# Mutating a minibinder against a YdhG-like domain-containing protein

Our target was a YdhG-like domain-containing protein.

Target sequence: MKSEVAKSIDEYIGRFPKDVQDILQKVRSIIQKEAPEASEAISYAMPTFVQNGNLVHFAAYAKHIGFYALPSGNLAFQKEISKYKNGKGSIQFPLDEPIPYTLIKKIVKFRVSENLEKQKKKTQKKKTTNSKKPILKKS

Starting minibinder: SEQRERVRRMLEEASRFQYLFSDYDRFFVAELKDMLEQGDMDPDDYRFGEEILYEILQKVARKLRRQQ

Every structure and outcome here is a prediction, and nothing rests on a binding measurement.

## 1. F28Y

Let's begin in the binder's second helix. With the starting design as the template, the first candidate carried F28Y, at a phenylalanine nestled against the target's Y44, M46 and Y68. The calculation had no real preference between the two. The tyrosine still met target Y44, traded the other partners for H57 and L70, and hydrogen-bonded to H57. Apparently either ring could serve, and the template stayed.

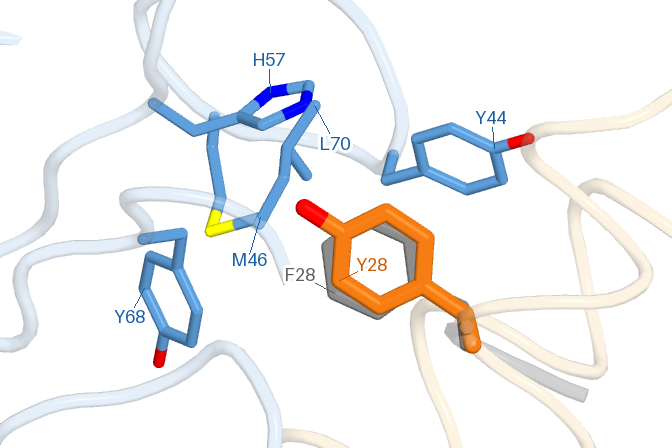
F28Y with target Y44, M46, H57, Y68 and L70, showing the old side chain in gray, the new one in orange and target residues in blue. In every panel, a dashed line is a polar contact in that particular model; the text counts only contacts that most of the models share.

## 2. F28N

Next, F28N put a small amide in place of that same ring beside target Y44, M46 and Y68. This candidate was predicted to bind worse. It had no reliable placement on the target, so we can only infer the cause: asparagine was probably too small and polar to cover this largely hydrophobic patch.

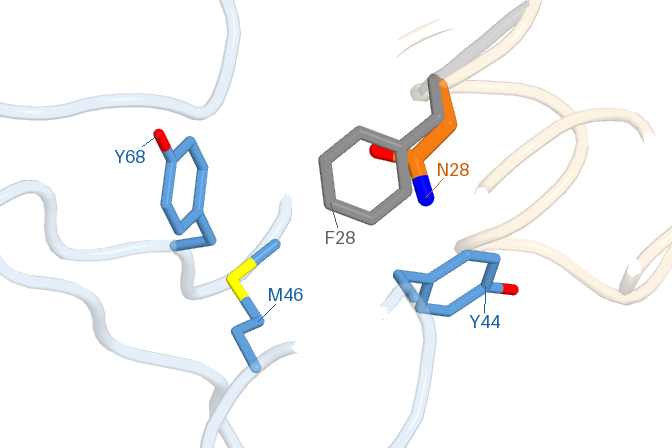
F28N, laid onto the template's pose, with target Y44, M46 and Y68.

## 3. F48I

Over in the third helix, F48I replaced a ring that only grazed target M46 and Y61. Predicted binding was essentially unchanged. The isoleucine rested against target Y61, and binder I52 picked up target M46. The ring seemed to offer little that a branched hydrophobic side chain couldn't supply, and the template stood.

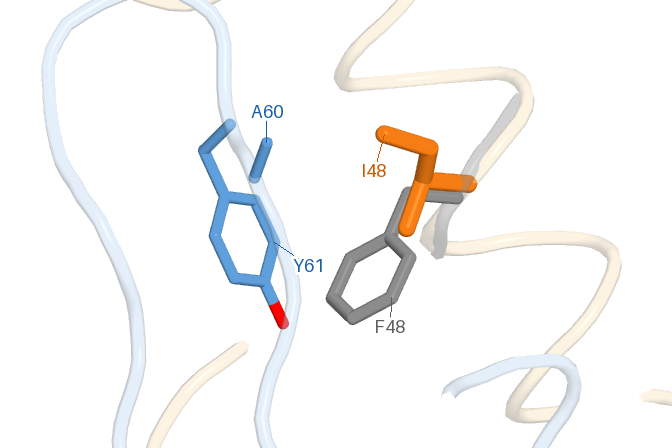
F48I with target A60 and Y61, the old binder laid onto the new pose.

## 4. K59I

Farther along that helix, K59I removed a lysine that just brushed target Y44. The calculation rated this candidate about level with the template. The isoleucine found no lasting partner. Elsewhere, binder D44 and F48 gained contact with target Y61, while binder E55 lost its hydrogen bond to the backbone of target Y44. Those shifts brought no net benefit, and the mutation was left behind.

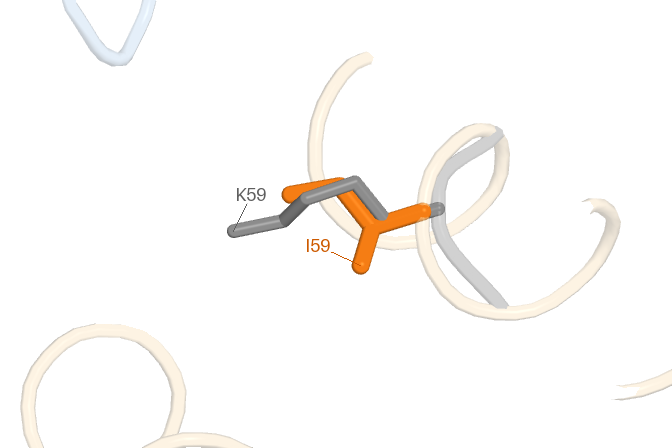
K59I, the old binder laid onto the new pose, with no target residue near enough to draw.

## 5. I52E

What about a charge in the third helix? I52E put glutamate where isoleucine leaned on target Y44. The calculation disfavored it, and no dependable bound arrangement emerged. Most likely, a carboxylate was a poor substitute for a hydrocarbon surface against that ring, since it is costly to strip of water.

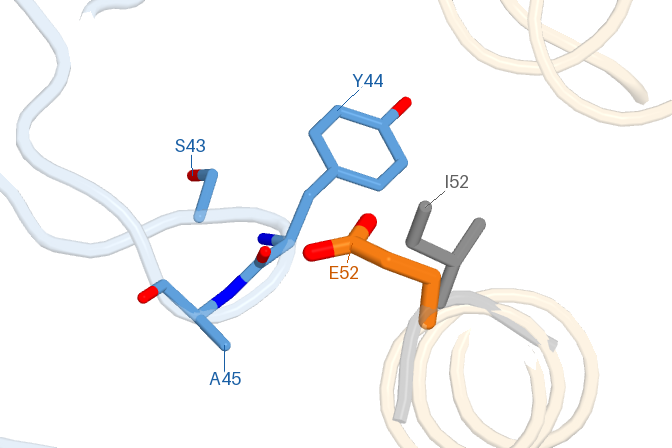
I52E, laid onto the template's pose, with target S43, Y44 and A45.

## 6. E31T

Back in the second helix, E31T shortened a glutamate that lightly touched the target loop at K88 and G89. Binding was predicted to be worse, and the candidate's position on the target was uncertain. Threonine may have lacked the reach or charge to engage the loop, and its branched side chain is also less comfortable in a helix.

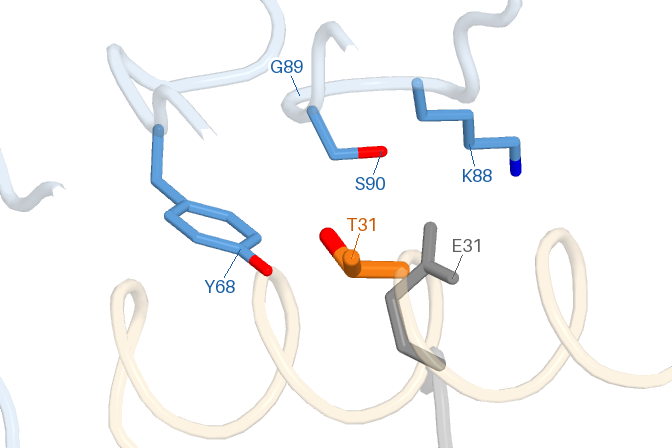
E31T with target Y68, K88, G89 and S90.

## 7. I56L

I56L exchanged one isomer for another at a third-helix position that skimmed target Y44. It made no appreciable difference to the prediction. Leucine skimmed the same ring, and binder D44 gained contacts with target Y61 and A62. So light a touch probably couldn't distinguish the two shapes, and the starting design remained the template.

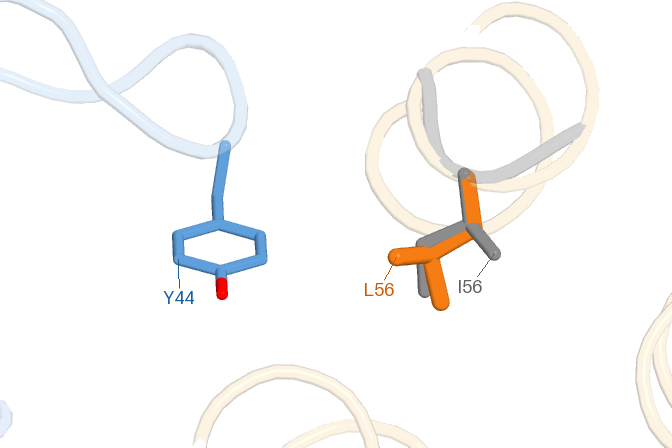
I56L with target Y44, the old binder laid onto the new pose.

## 8. I52L/E55K

Now for a pair, I52L/E55K. In the template, I52 lay against target Y44, while E55 touched target S43 and Y44 and hydrogen-bonded to the Y44 backbone. Together, the mutations were disfavored by the calculation, which could not settle on a trustworthy complex. The charge reversal, the reshaped hydrophobic contact or both might have been responsible; this candidate couldn't separate them.

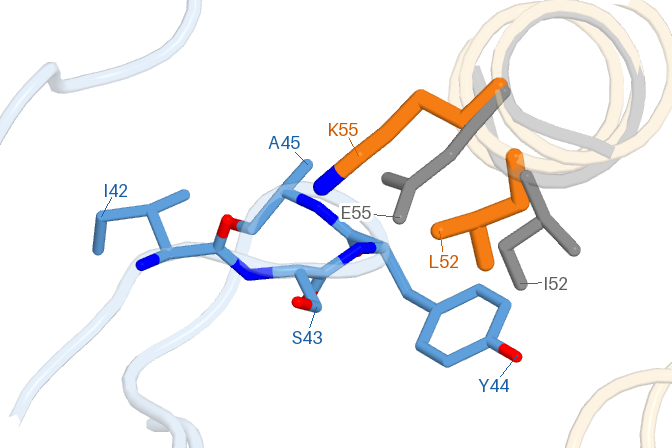
I52L/E55K, laid onto the template's pose, with target I42, S43, Y44 and A45.

## 9. D40E/D45Q

D40E/D45Q changed two binder aspartates, one in a loop and one in the third helix, neither in steady contact with the target. This candidate was predicted to bind better and became the template.

Binder E40 still had no regular partner, but Q45 reached target Y61 and H64. Binder D44 and F48 also met target Y61, and D44 hydrogen-bonded to the A62 backbone, although those contacts had appeared before without benefit. The longer, neutral Q45 was thus a plausible contributor, but neither mutation was tested alone.

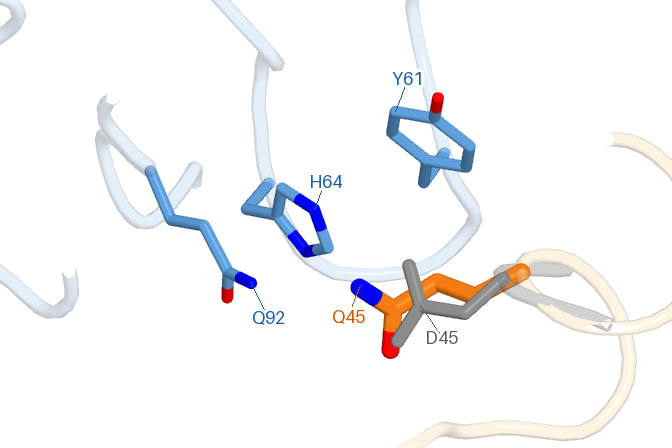
D45Q with target Y61, H64 and Q92, the old binder laid onto the new pose.

## 10. Y24E

On that new template came Y24E, in the second helix. The tyrosine had been touching target Y44, N54 and L70, with a hydrogen bond to the N54 backbone. The calculation strongly favored the mutation, and it was carried forward.

Glutamate kept those neighbors and hydrogen-bonded to target N54 and H57. Its carbon chain could presumably preserve some of the packing, while its carboxylate suited the site's polar groups better than a bulky ring did.

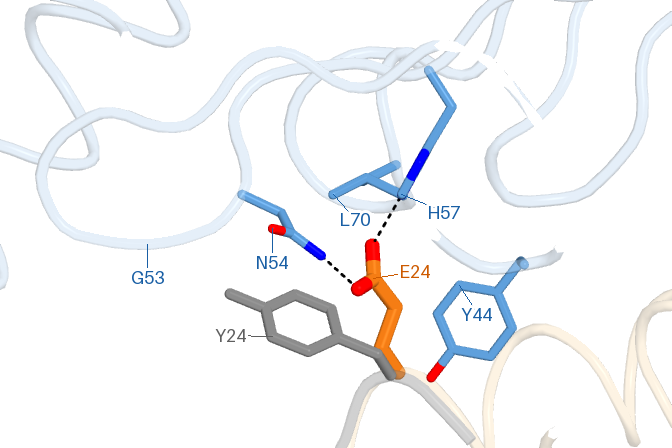
Y24E with target Y44, G53, N54, H57 and L70.

## 11. E24F

E24F then put a nonpolar ring in place of that glutamate and its hydrogen bonds to target N54 and H57. Predicted binding became far worse, so E24 stayed.

Notice that phenylalanine touched a broad surface: target Y44, N54, L55, H57, Y68, A69 and L70. Binder D23 even gained a salt bridge to target K118. But the hydrogen bonds at position 24 were gone, as were those from binder E31 to the backbone of target K88 and G89. Here, polar pairing seemed to matter more than coverage.

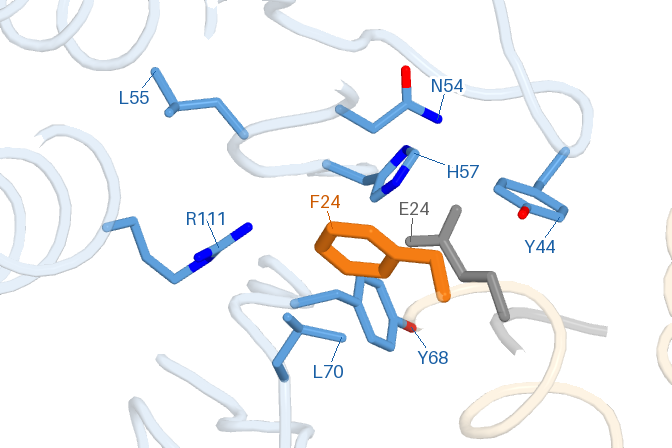
E24F with target Y44, N54, L55, H57, Y68, L70 and R111.

## 12. F48Q

F48Q returned to the third helix, where the phenylalanine by now sat against target M46 and Y61. The candidate was favored by the calculation and took over as the template.

Glutamine stayed against target Y61 and added hydrogen bonds to the backbone of target Y44 and A45. Binder I52 also gained target M46, as it had with F48I to no advantage. That pointed to the backbone bonds, which neither phenylalanine nor isoleucine could offer, as the likelier explanation.

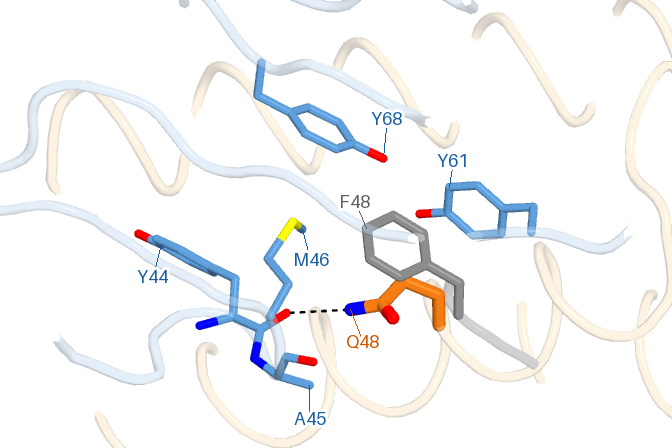
F48Q with target Y44, A45, M46, Y61 and Y68.

## 13. Q48F/K59I

Q48F/K59I combined two mutations in the third helix. Q48 had been bonded to the backbone of target Y44 and A45, and K59 now hydrogen-bonded to Y44 as well. The pair was predicted to bind far worse and was dropped.

The restored ring contacted target M46, Y61 and Y68 without the backbone bonds, and I59 had no stable contact. The previous candidate suggested that losing Q48 explained part of the decline. K59I had been neutral before, but the lysine had since acquired a bond, so it might have contributed too.

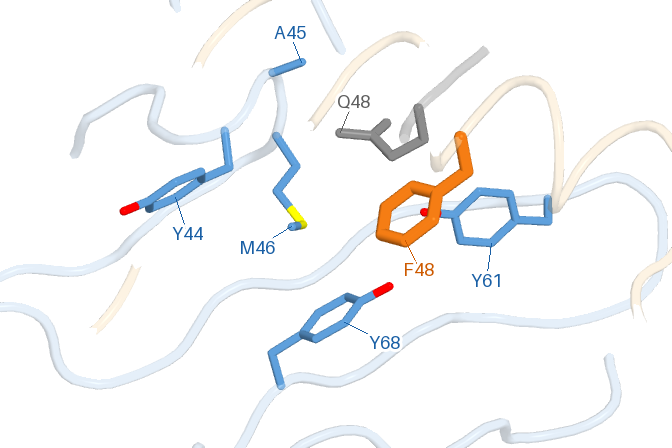
Q48F with target Y44, A45, M46, Y61 and Y68.

## 14. Q48Y

Q48Y offered a ring with a hydroxyl, replacing the glutamine that touched target Y61 and bonded to the Y44 and A45 backbone. The calculation heavily disfavored it.

Tyrosine kept target Y61 but hydrogen-bonded to the backbone of target A60 instead, and binder I52 lost target M46. Evidently not just any hydrogen bond would do. A slim, flexible amide probably fitted this stretch of backbone in a way the rigid ring couldn't.

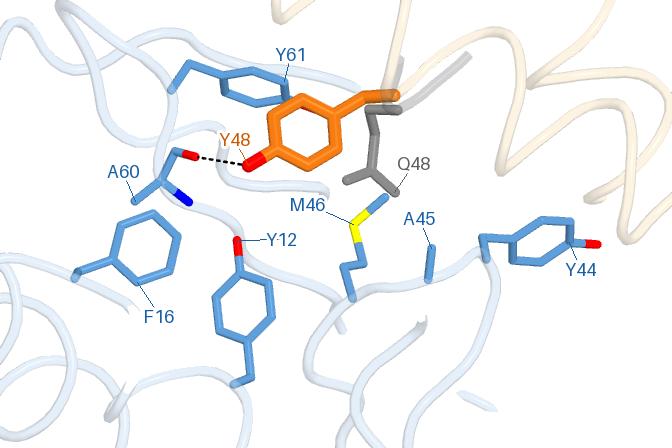
Q48Y with target Y12, F16, Y44, A45, M46, A60 and Y61.

## 15. E31Q

E31Q removed a charge while keeping nearly the same shape. In this template, E31 lay against target G87 and hydrogen-bonded to S90 and the backbone of K88 and G89. The prediction was for worse binding, and the glutamate was retained.

Glutamine held only the bond to target S90. Farther away, binder D44 lost target Y61 and A62, and Q48 exchanged its bond to the target Y44 backbone for one to Y61. A carboxylate can accept hydrogen bonds from several backbone NH groups at once, which may be why neither glutamine nor threonine matched it.

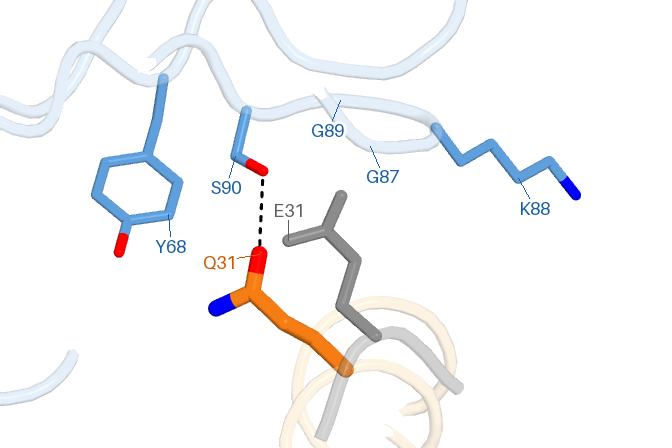
E31Q with target Y68, G87, K88, G89 and S90.

## 16. E55S

E55S trimmed a third-helix glutamate that rested on target Y44 and hydrogen-bonded to its backbone. This candidate came out about even with the template in the calculation and did not replace it. Serine made only glancing contact with target Y44, so the glutamate's bond appeared dispensable in this setting.

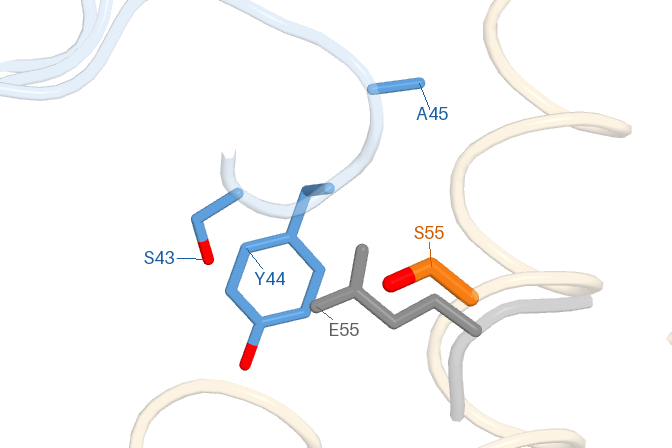
E55S with target S43, Y44 and A45.

## What the predictions favored

The best design overall was candidate 12, carrying Y24E/D40E/D45Q/F48Q, and it was predicted to bind far better than the start.

Final sequence: SEQRERVRRMLEEASRFQYLFSDEDRFFVAELKDMLEQGEMDPDQYRQGEEILYEILQKVARKLRRQQ

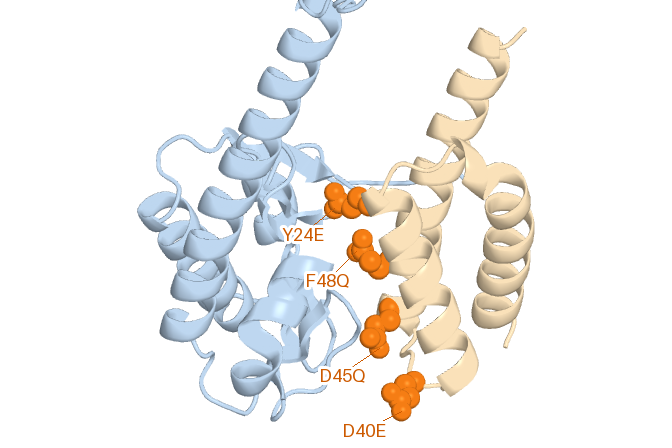
The final complex, with the target in pale blue, the binder in pale orange and side chains that differ from the start as orange spheres.

So what did this target want? In the confidently modelled final complex, the binder's second and third helices gathered around target Y44. The predictions favored hydrophobic cover there: an aromatic ring at binder position 28 and isoleucine at 52. Binder D25 and K59 hydrogen-bonded to that tyrosine, while F27 covered target Y68, L70, P71 and G89, although D25 and F27 were never varied.

Around that center, the calculation favored well-placed polar groups: glutamate at binder position 24 for target N54 and H57, glutamate at 31 for the target's G87 to S90 stretch, and glutamine at 48 for the backbone of target Y44 and A45. Binder E40 and Q45 were favored as a pair, with Q45 against target Y61 and H64, and E40 forming a salt bridge to target K85 in the final model. Binder positions 55, 56 and 59 each tolerated the single mutation tried.

The predictions argued against rings at binder positions 24 and 48, a small polar residue at 28, an acid at 52, the I52L/E55K pair, and giving up the carboxylate at 31.